# A minibinder for a BON domain-containing protein from Burkholderiales

Target: MPPRLPTRSPYLMAAACTLLLATAAHAGTVTDGQWTPSGCGAAPQAPQLDLSNADRYNRGVEAVNTYRQAIRPYLDCVVKEANGDIQVIGQSATAAQQAAKVANEKIQADVKTAQEKFK

Starting binder: DQEELIKIFKELNEKFQSQFKAIKNQLKKLYDALDDEEGEEYAEQALQQIKQNYQKHQQKHQKQLEEFESQ

All structures and effects on binding reported here come from computation, not experiment.

## Around target Ile86

Is the p.Ile50Tyr + p.Lys60Leu mutant predicted to bind more strongly or more weakly than the template (the best design so far, initially the starting binder)?

Result: Far more weakly. Binder Ile50, in helix 2, rests against target Ala82, Asn83 and Ile86, while binder Lys60 only grazes target Thr94. The mutant cannot be placed reliably on the target. Burying tyrosine's hydroxyl may be costly, but neither replacement is tested alone.

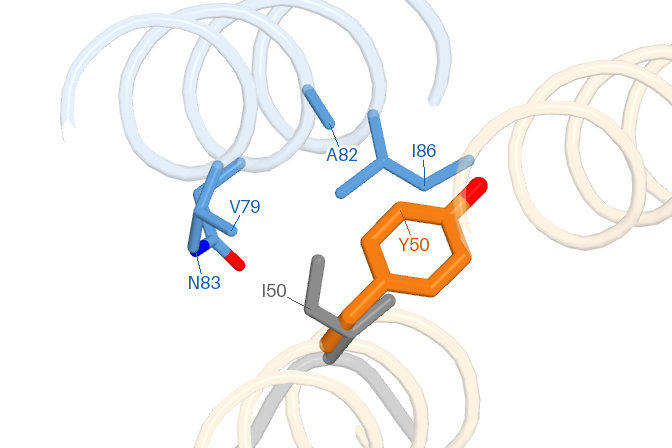
p.Ile50Tyr beside target Val79, Ala82, Asn83 and Ile86, with the old side chain gray, the new one orange and the target's residues blue. Only one of the repeated predictions is pictured each time, with dashes for its possible hydrogen bonds; the description keeps to bonds found in a majority of the models.

Suppose p.Phe20His is present. Is the binder predicted to become poorer?

Result: Yes, poorer. Binder Phe20, in helix 1, lies against target Ile86; with histidine, the binding geometry becomes uncertain. A smaller, polar ring probably suits this hydrophobic neighbor less well.

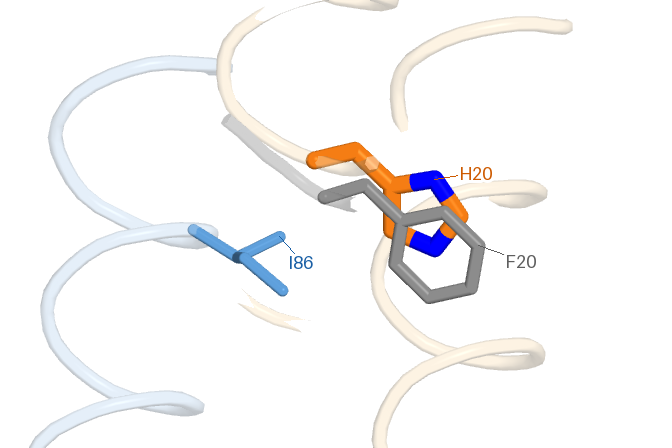
p.Phe20His beside target Ile86.

## The binder's chain ends and the target's Gln97 region

Should the p.Asp1Glu mutant be expected to bind worse than the template?

Result: No, about the same. Either acid at the binder's N-terminus merely brushes target Asn104, so the extra methylene has little to act on.

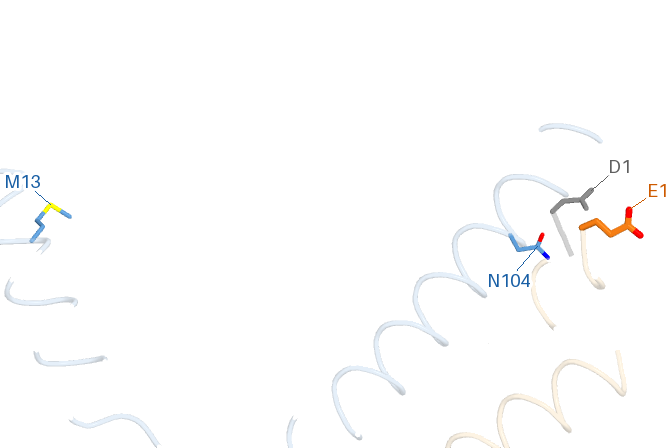
p.Asp1Glu near target Met13 and Asn104.

Is the predicted effect of p.Leu12Ile on affinity positive, negative or null?

Result: Positive, and this mutant becomes the template. Binder Leu12, in helix 1, contacts target Ala96 and Gln97. Isoleucine keeps both and adds target Ala16, Leu20 and Ala93, while binder Gln64 gains a hydrogen bond to target Gln97. With size unchanged, branching nearer the backbone seems to fit this alanine-rich surface better.

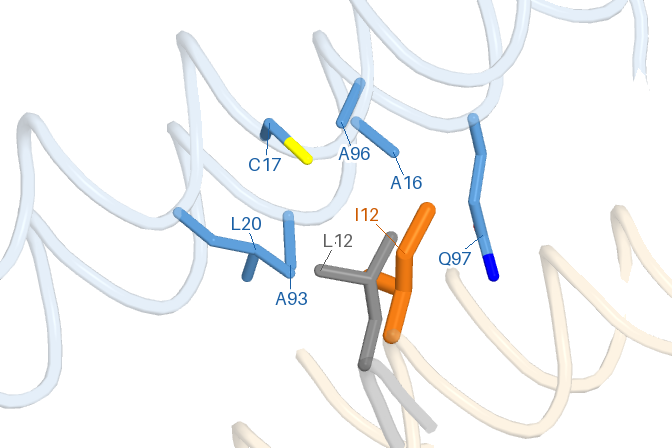
p.Leu12Ile among target Ala16, Leu20, Ala93, Ala96 and Gln97.

Does p.His57Gln + p.Gln64Leu reduce predicted binding?

Result: Yes, it does. In binder helix 2, His57 spans target Gln87 and Gly90, whereas glutamine reaches only Gly90. Binder Leu64 touches target Gln97 and Gln98, but its side chain cannot make the hydrogen bond that Gln64 offers Gln97. Either loss could matter.

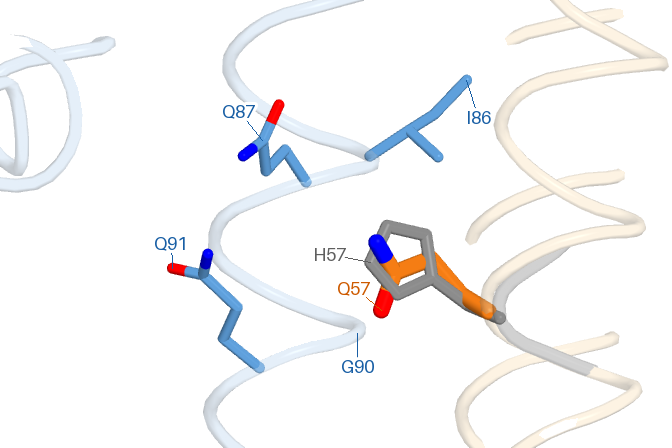
p.His57Gln beside target Ile86, Gln87, Gly90 and Gln91.

Is the p.Lys51Glu + p.His61Leu mutant predicted to be a stronger or weaker binder than the template?

Result: Stronger, and both replacements are kept. Binder position 51 has no lasting target contact with either charge. Binder His61 hydrogen-bonds to target Gly90 and Thr94; leucine gives up those bonds and nestles against target Ala93, Thr94 and Gln97. Aliphatic packing may be worth more here than partly buried polar bonds, although the charge reversal could also contribute.

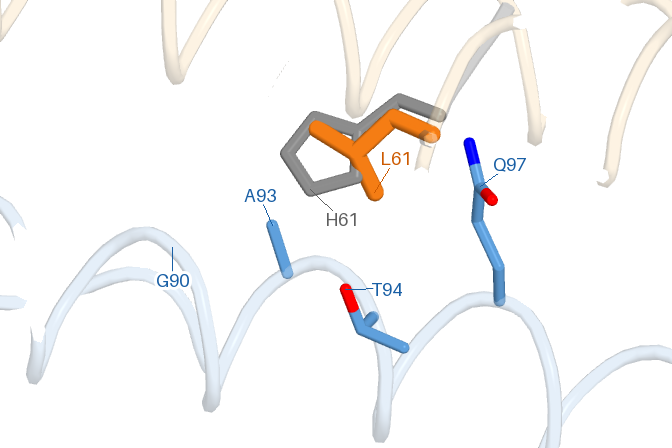
p.His61Leu beside target Gly90, Ala93, Thr94 and Gln97.

With p.Phe9Gly + p.Tyr54Ser in place, is a poorer binder expected?

Result: No, about as good as before, so the template stays. Binder position 9 loses its packing against target Gln97 but keeps a backbone hydrogen bond to it. Binder position 54 only skims target Ile86 as tyrosine or serine. Neither ring appears essential, though new contacts, including a hydrogen bond from binder His57 to target Gln87, may compensate.

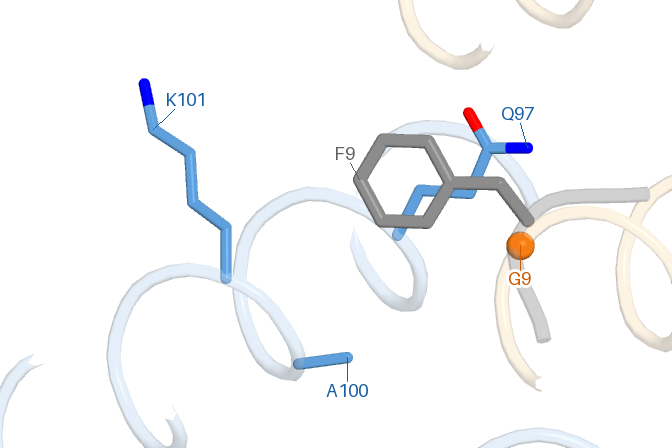
p.Phe9Gly near target Gln97, Ala100 and Lys101.

Should the p.Glu4Ala + p.Gln26Ala mutant bind worse than the template, according to the prediction?

Result: No, about the same. Binder position 4 loses contact with target Arg8, while binder position 26 still meets target Trp35 as alanine. Both long polar side chains seem dispensable, but the template is unchanged.

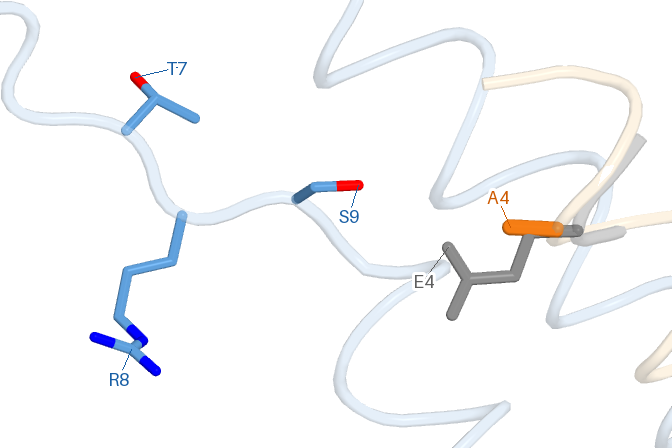
p.Glu4Ala near target Thr7, Arg8 and Ser9.

## The middle of the interface and its flanks

Is the computed effect of p.Ala33Met + p.Ile50Phe on affinity positive, negative or null?

Result: Positive, and both enter the template. Binder Ala33, at the end of helix 1, scarcely reaches target Tyr67; methionine extends onto target Pro44, Tyr67 and Ile71. Binder Ile50 now contacts only target Ile86, whereas phenylalanine also covers Ala82 and Asn83. Both plausibly bury more nonpolar surface, so the credit cannot be divided. Evidently a ring can fit at position 50, which argues against bulk alone as tyrosine's problem.

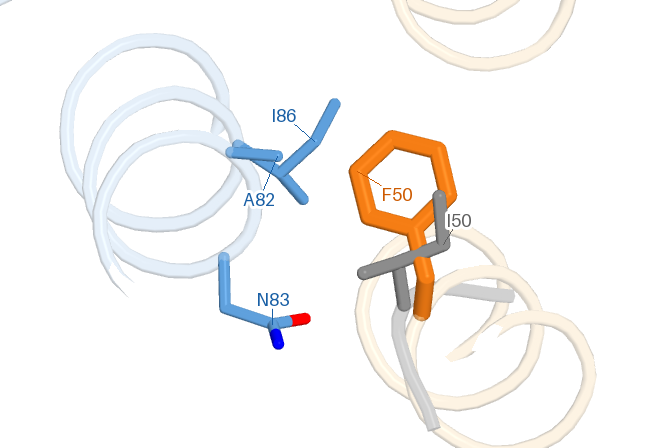
p.Ile50Phe against target Ala82, Asn83 and Ile86.

Does p.Glu4Leu + p.Phe9Leu lower the modelled affinity?

Result: No, it holds, and the template stays. Binder position 4 again lets go of target Arg8. Binder Leu9 preserves phenylalanine's packing and backbone bond with target Gln97 and adds target Lys101. Both positions look permissive.

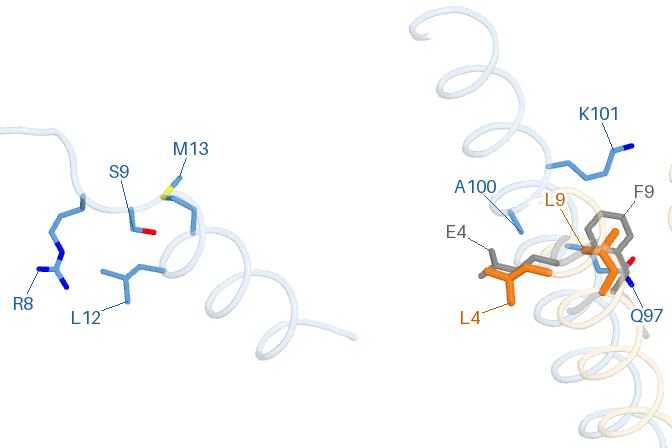
p.Phe9Leu and p.Glu4Leu near target Arg8, Gln97, Ala100 and Lys101.

Is the p.Glu4Asn + p.Phe20Leu mutant expected to bind more strongly or more weakly than the template?

Result: Far more weakly. Binder Asn4 loses target Arg8, a loss tolerated earlier, so suspicion falls on position 20. Binder Leu20 keeps target Ile86 and adds Ile89, yet binder Phe16 and Ile23 both slip off Ile86. Together with the histidine result, this suggests that a large nonpolar ring supports the surrounding packing.

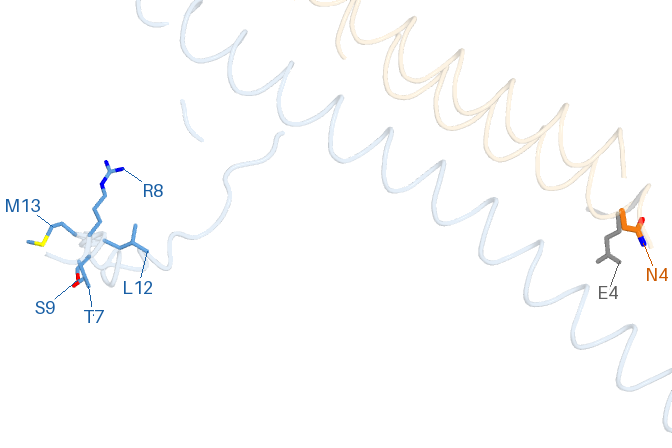
p.Glu4Asn near target Thr7, Arg8, Ser9, Leu12 and Met13.

Suppose the binder carries p.Gln19Asp + p.Tyr31Leu. Is it predicted to become poorer?

Result: No, better, and both are carried forward. In binder helix 1, Gln19 contacts target Ile89, and aspartate adds target Val30. Binder Tyr31 leans on target Leu75 and Val79, which leucine hardly touches. Binder Ile23, Leu30 and Met33 gain target Val30, Pro37 and Tyr74, respectively, while some other contacts lapse. Smaller side chains may let the helix settle differently, but the contacts offer no clear explanation.

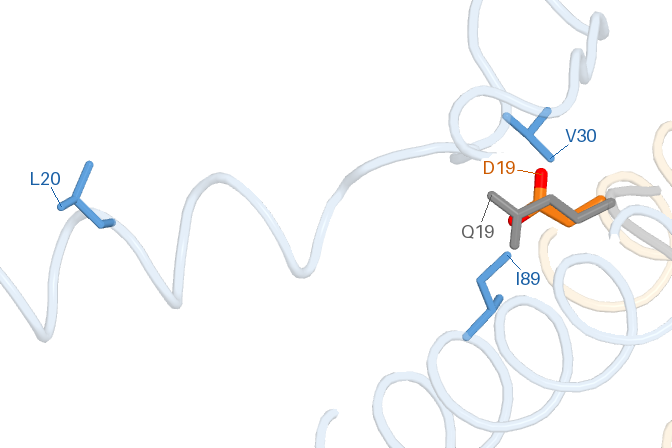
p.Gln19Asp near target Leu20, Val30 and Ile89.

Should the p.Phe9Leu + p.Gln48Ser mutant be expected to fall behind the template in binding?

Result: No, it stays level and is not adopted. Binder Leu9 reproduces phenylalanine's contacts with target Gln97, and binder position 48, in helix 2, has no persistent target partner either way.

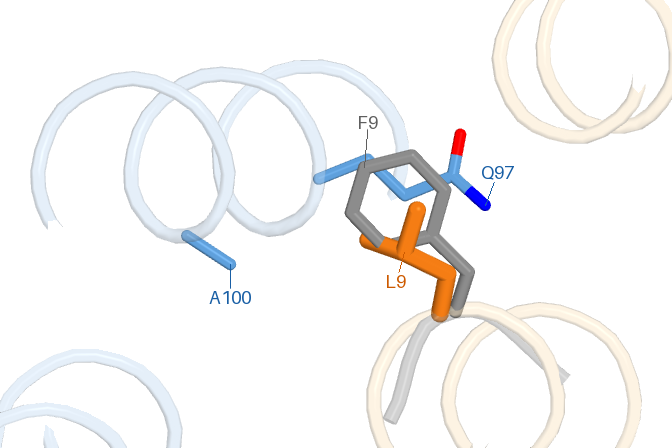
p.Phe9Leu near target Gln97 and Ala100, with the old binder superimposed on the new pose.

## From target Trp35 to Gln97

Is the predicted effect of p.Ile23Leu + p.Leu61Phe on affinity positive, negative or null?

Result: Negative. Binder position 23 keeps target Val30 and Trp35 but trades Ala82 for Asp85 and Ile86. Binder Leu61 covers target Ala93, Thr94 and Gln97, whereas phenylalanine only grazes Gln97, and binder Asn13 loses its hydrogen bond to that residue. The rigid ring may fit poorly, though Leu23 could share the blame.

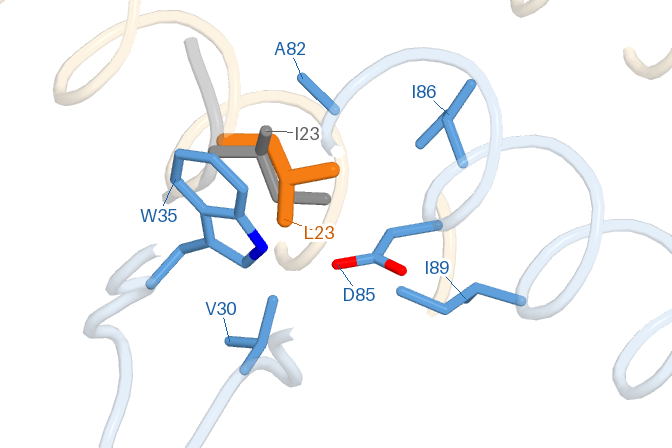
p.Ile23Leu among target Val30, Trp35, Ala82, Asp85 and Ile86.

Does p.Leu31Lys + p.Leu61Phe reduce computed binding?

Result: Yes, greatly. Binder Phe61 again abandons target Ala93 and Thr94, and the bond from binder Asn13 to target Gln97 again disappears. Binder Lys31 loses leucine's light touch on target Leu75 and Val79. The repeated pattern implicates Phe61, and a charge beside that hydrophobic patch may add to the cost.

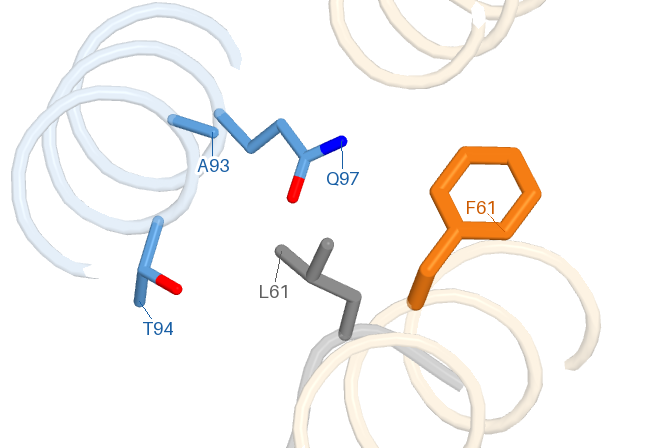
p.Leu61Phe beside target Ala93, Thr94 and Gln97.

Is the p.Phe50Leu + p.Gln64Met mutant a stronger or weaker binder than the template in the prediction?

Result: Neither, about on par, so the template stays. Binder Leu50 covers target Ala82, Asn83 and Ile86 just as phenylalanine does. Binder Met64 packs against target Gln97 in place of glutamine's hydrogen bond. Neither the ring nor that bond seems indispensable, which hints that His57 matters in the earlier p.His57Gln + p.Gln64Leu pair.

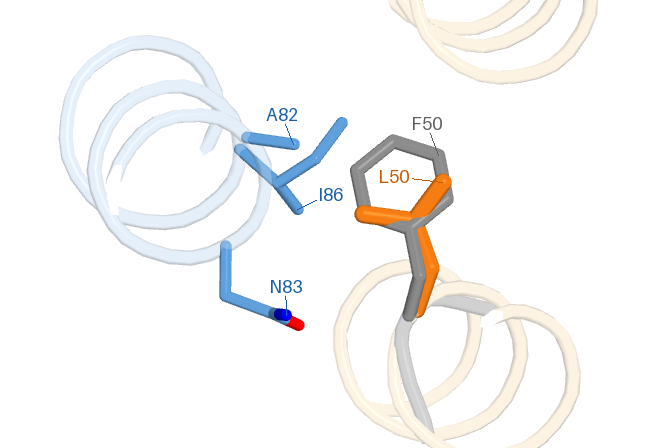
p.Phe50Leu beside target Ala82, Asn83 and Ile86, with the old binder superimposed on the new pose.

Given p.Phe9Asn, is the binder expected to become poorer?

Result: No, about as good as before, and the template is retained. Like phenylalanine, binder Asn9 touches and hydrogen-bonds to target Gln97. Binder Gln64 loses its bond to that residue while the backbone of binder Leu61 gains one. These partners appear interchangeable.

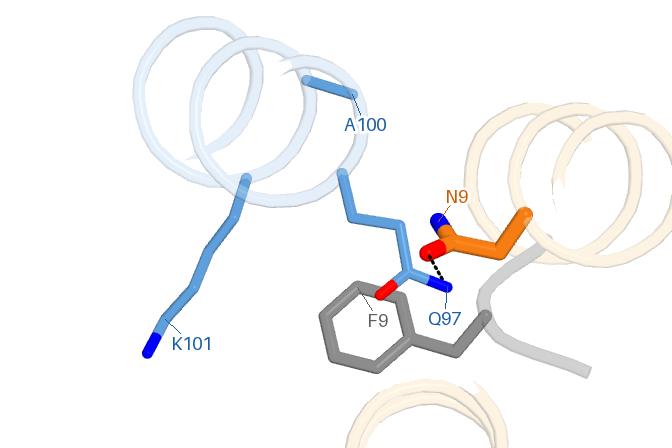
p.Phe9Asn near target Gln97, Ala100 and Lys101.

Should the p.Phe16Pro + p.Leu61His mutant bind worse than the template, as modelled?

Result: Yes, worse. Binder Phe16 covers target Ile86, Ile89 and Gly90; proline retains only Ile89 and, lacking a backbone NH, may distort helix 1. Binder His61 hydrogen-bonds to target Gln97 but gives up leucine's packing. Either replacement could be responsible.

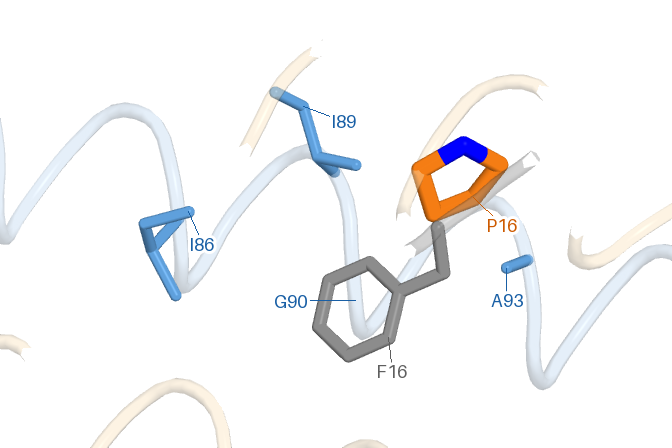
p.Phe16Pro beside target Ile86, Ile89, Gly90 and Ala93.

## The whole interface

The best design carries p.Leu12Ile + p.Gln19Asp + p.Tyr31Leu + p.Ala33Met + p.Ile50Phe + p.Lys51Glu + p.His61Leu. It is predicted to bind far better than the starting binder, with a confidently modelled interface.

Its sequence: DQEELIKIFKEINEKFQSDFKAIKNQLKKLLDMLDDEEGEEYAEQALQQFEQNYQKHQQKLQKQLEEFESQ

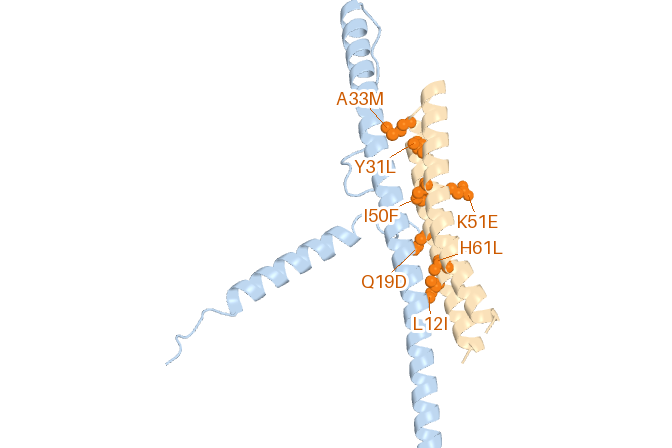
The final complex, with the target pale blue, the binder pale orange and side chains that differ from the start as orange spheres.

## What this target wants

The predictions favor two binder helices laying mostly nonpolar side chains along the target's helical surface from Ile71 to Asn104. Around target Ile86, they favor phenylalanine at binder positions 16 and 20, and phenylalanine or leucine at 50. Near target Ala93 and Gln97, they favor isoleucine at binder position 12 and leucine at 61, with His57 kept over target Gly90.

Toward the other end, the favored design has binder Ile23 against target Trp35 and binder Met33 reaching target Ile71 and Tyr74, along with binder Asp19 and Leu31. Binder Leu27, Leu30, Leu34 and Tyr42 also contact this end but are never varied. Binder positions 1, 4, 9, 26, 48 and 54 appear tolerant.

The predictions disfavor histidine or leucine at binder position 20, tyrosine at 50, rings at 61, proline at 16 and lysine at 31. Of these, only His20 is tested alone, so the other warnings are inferences from paired replacements.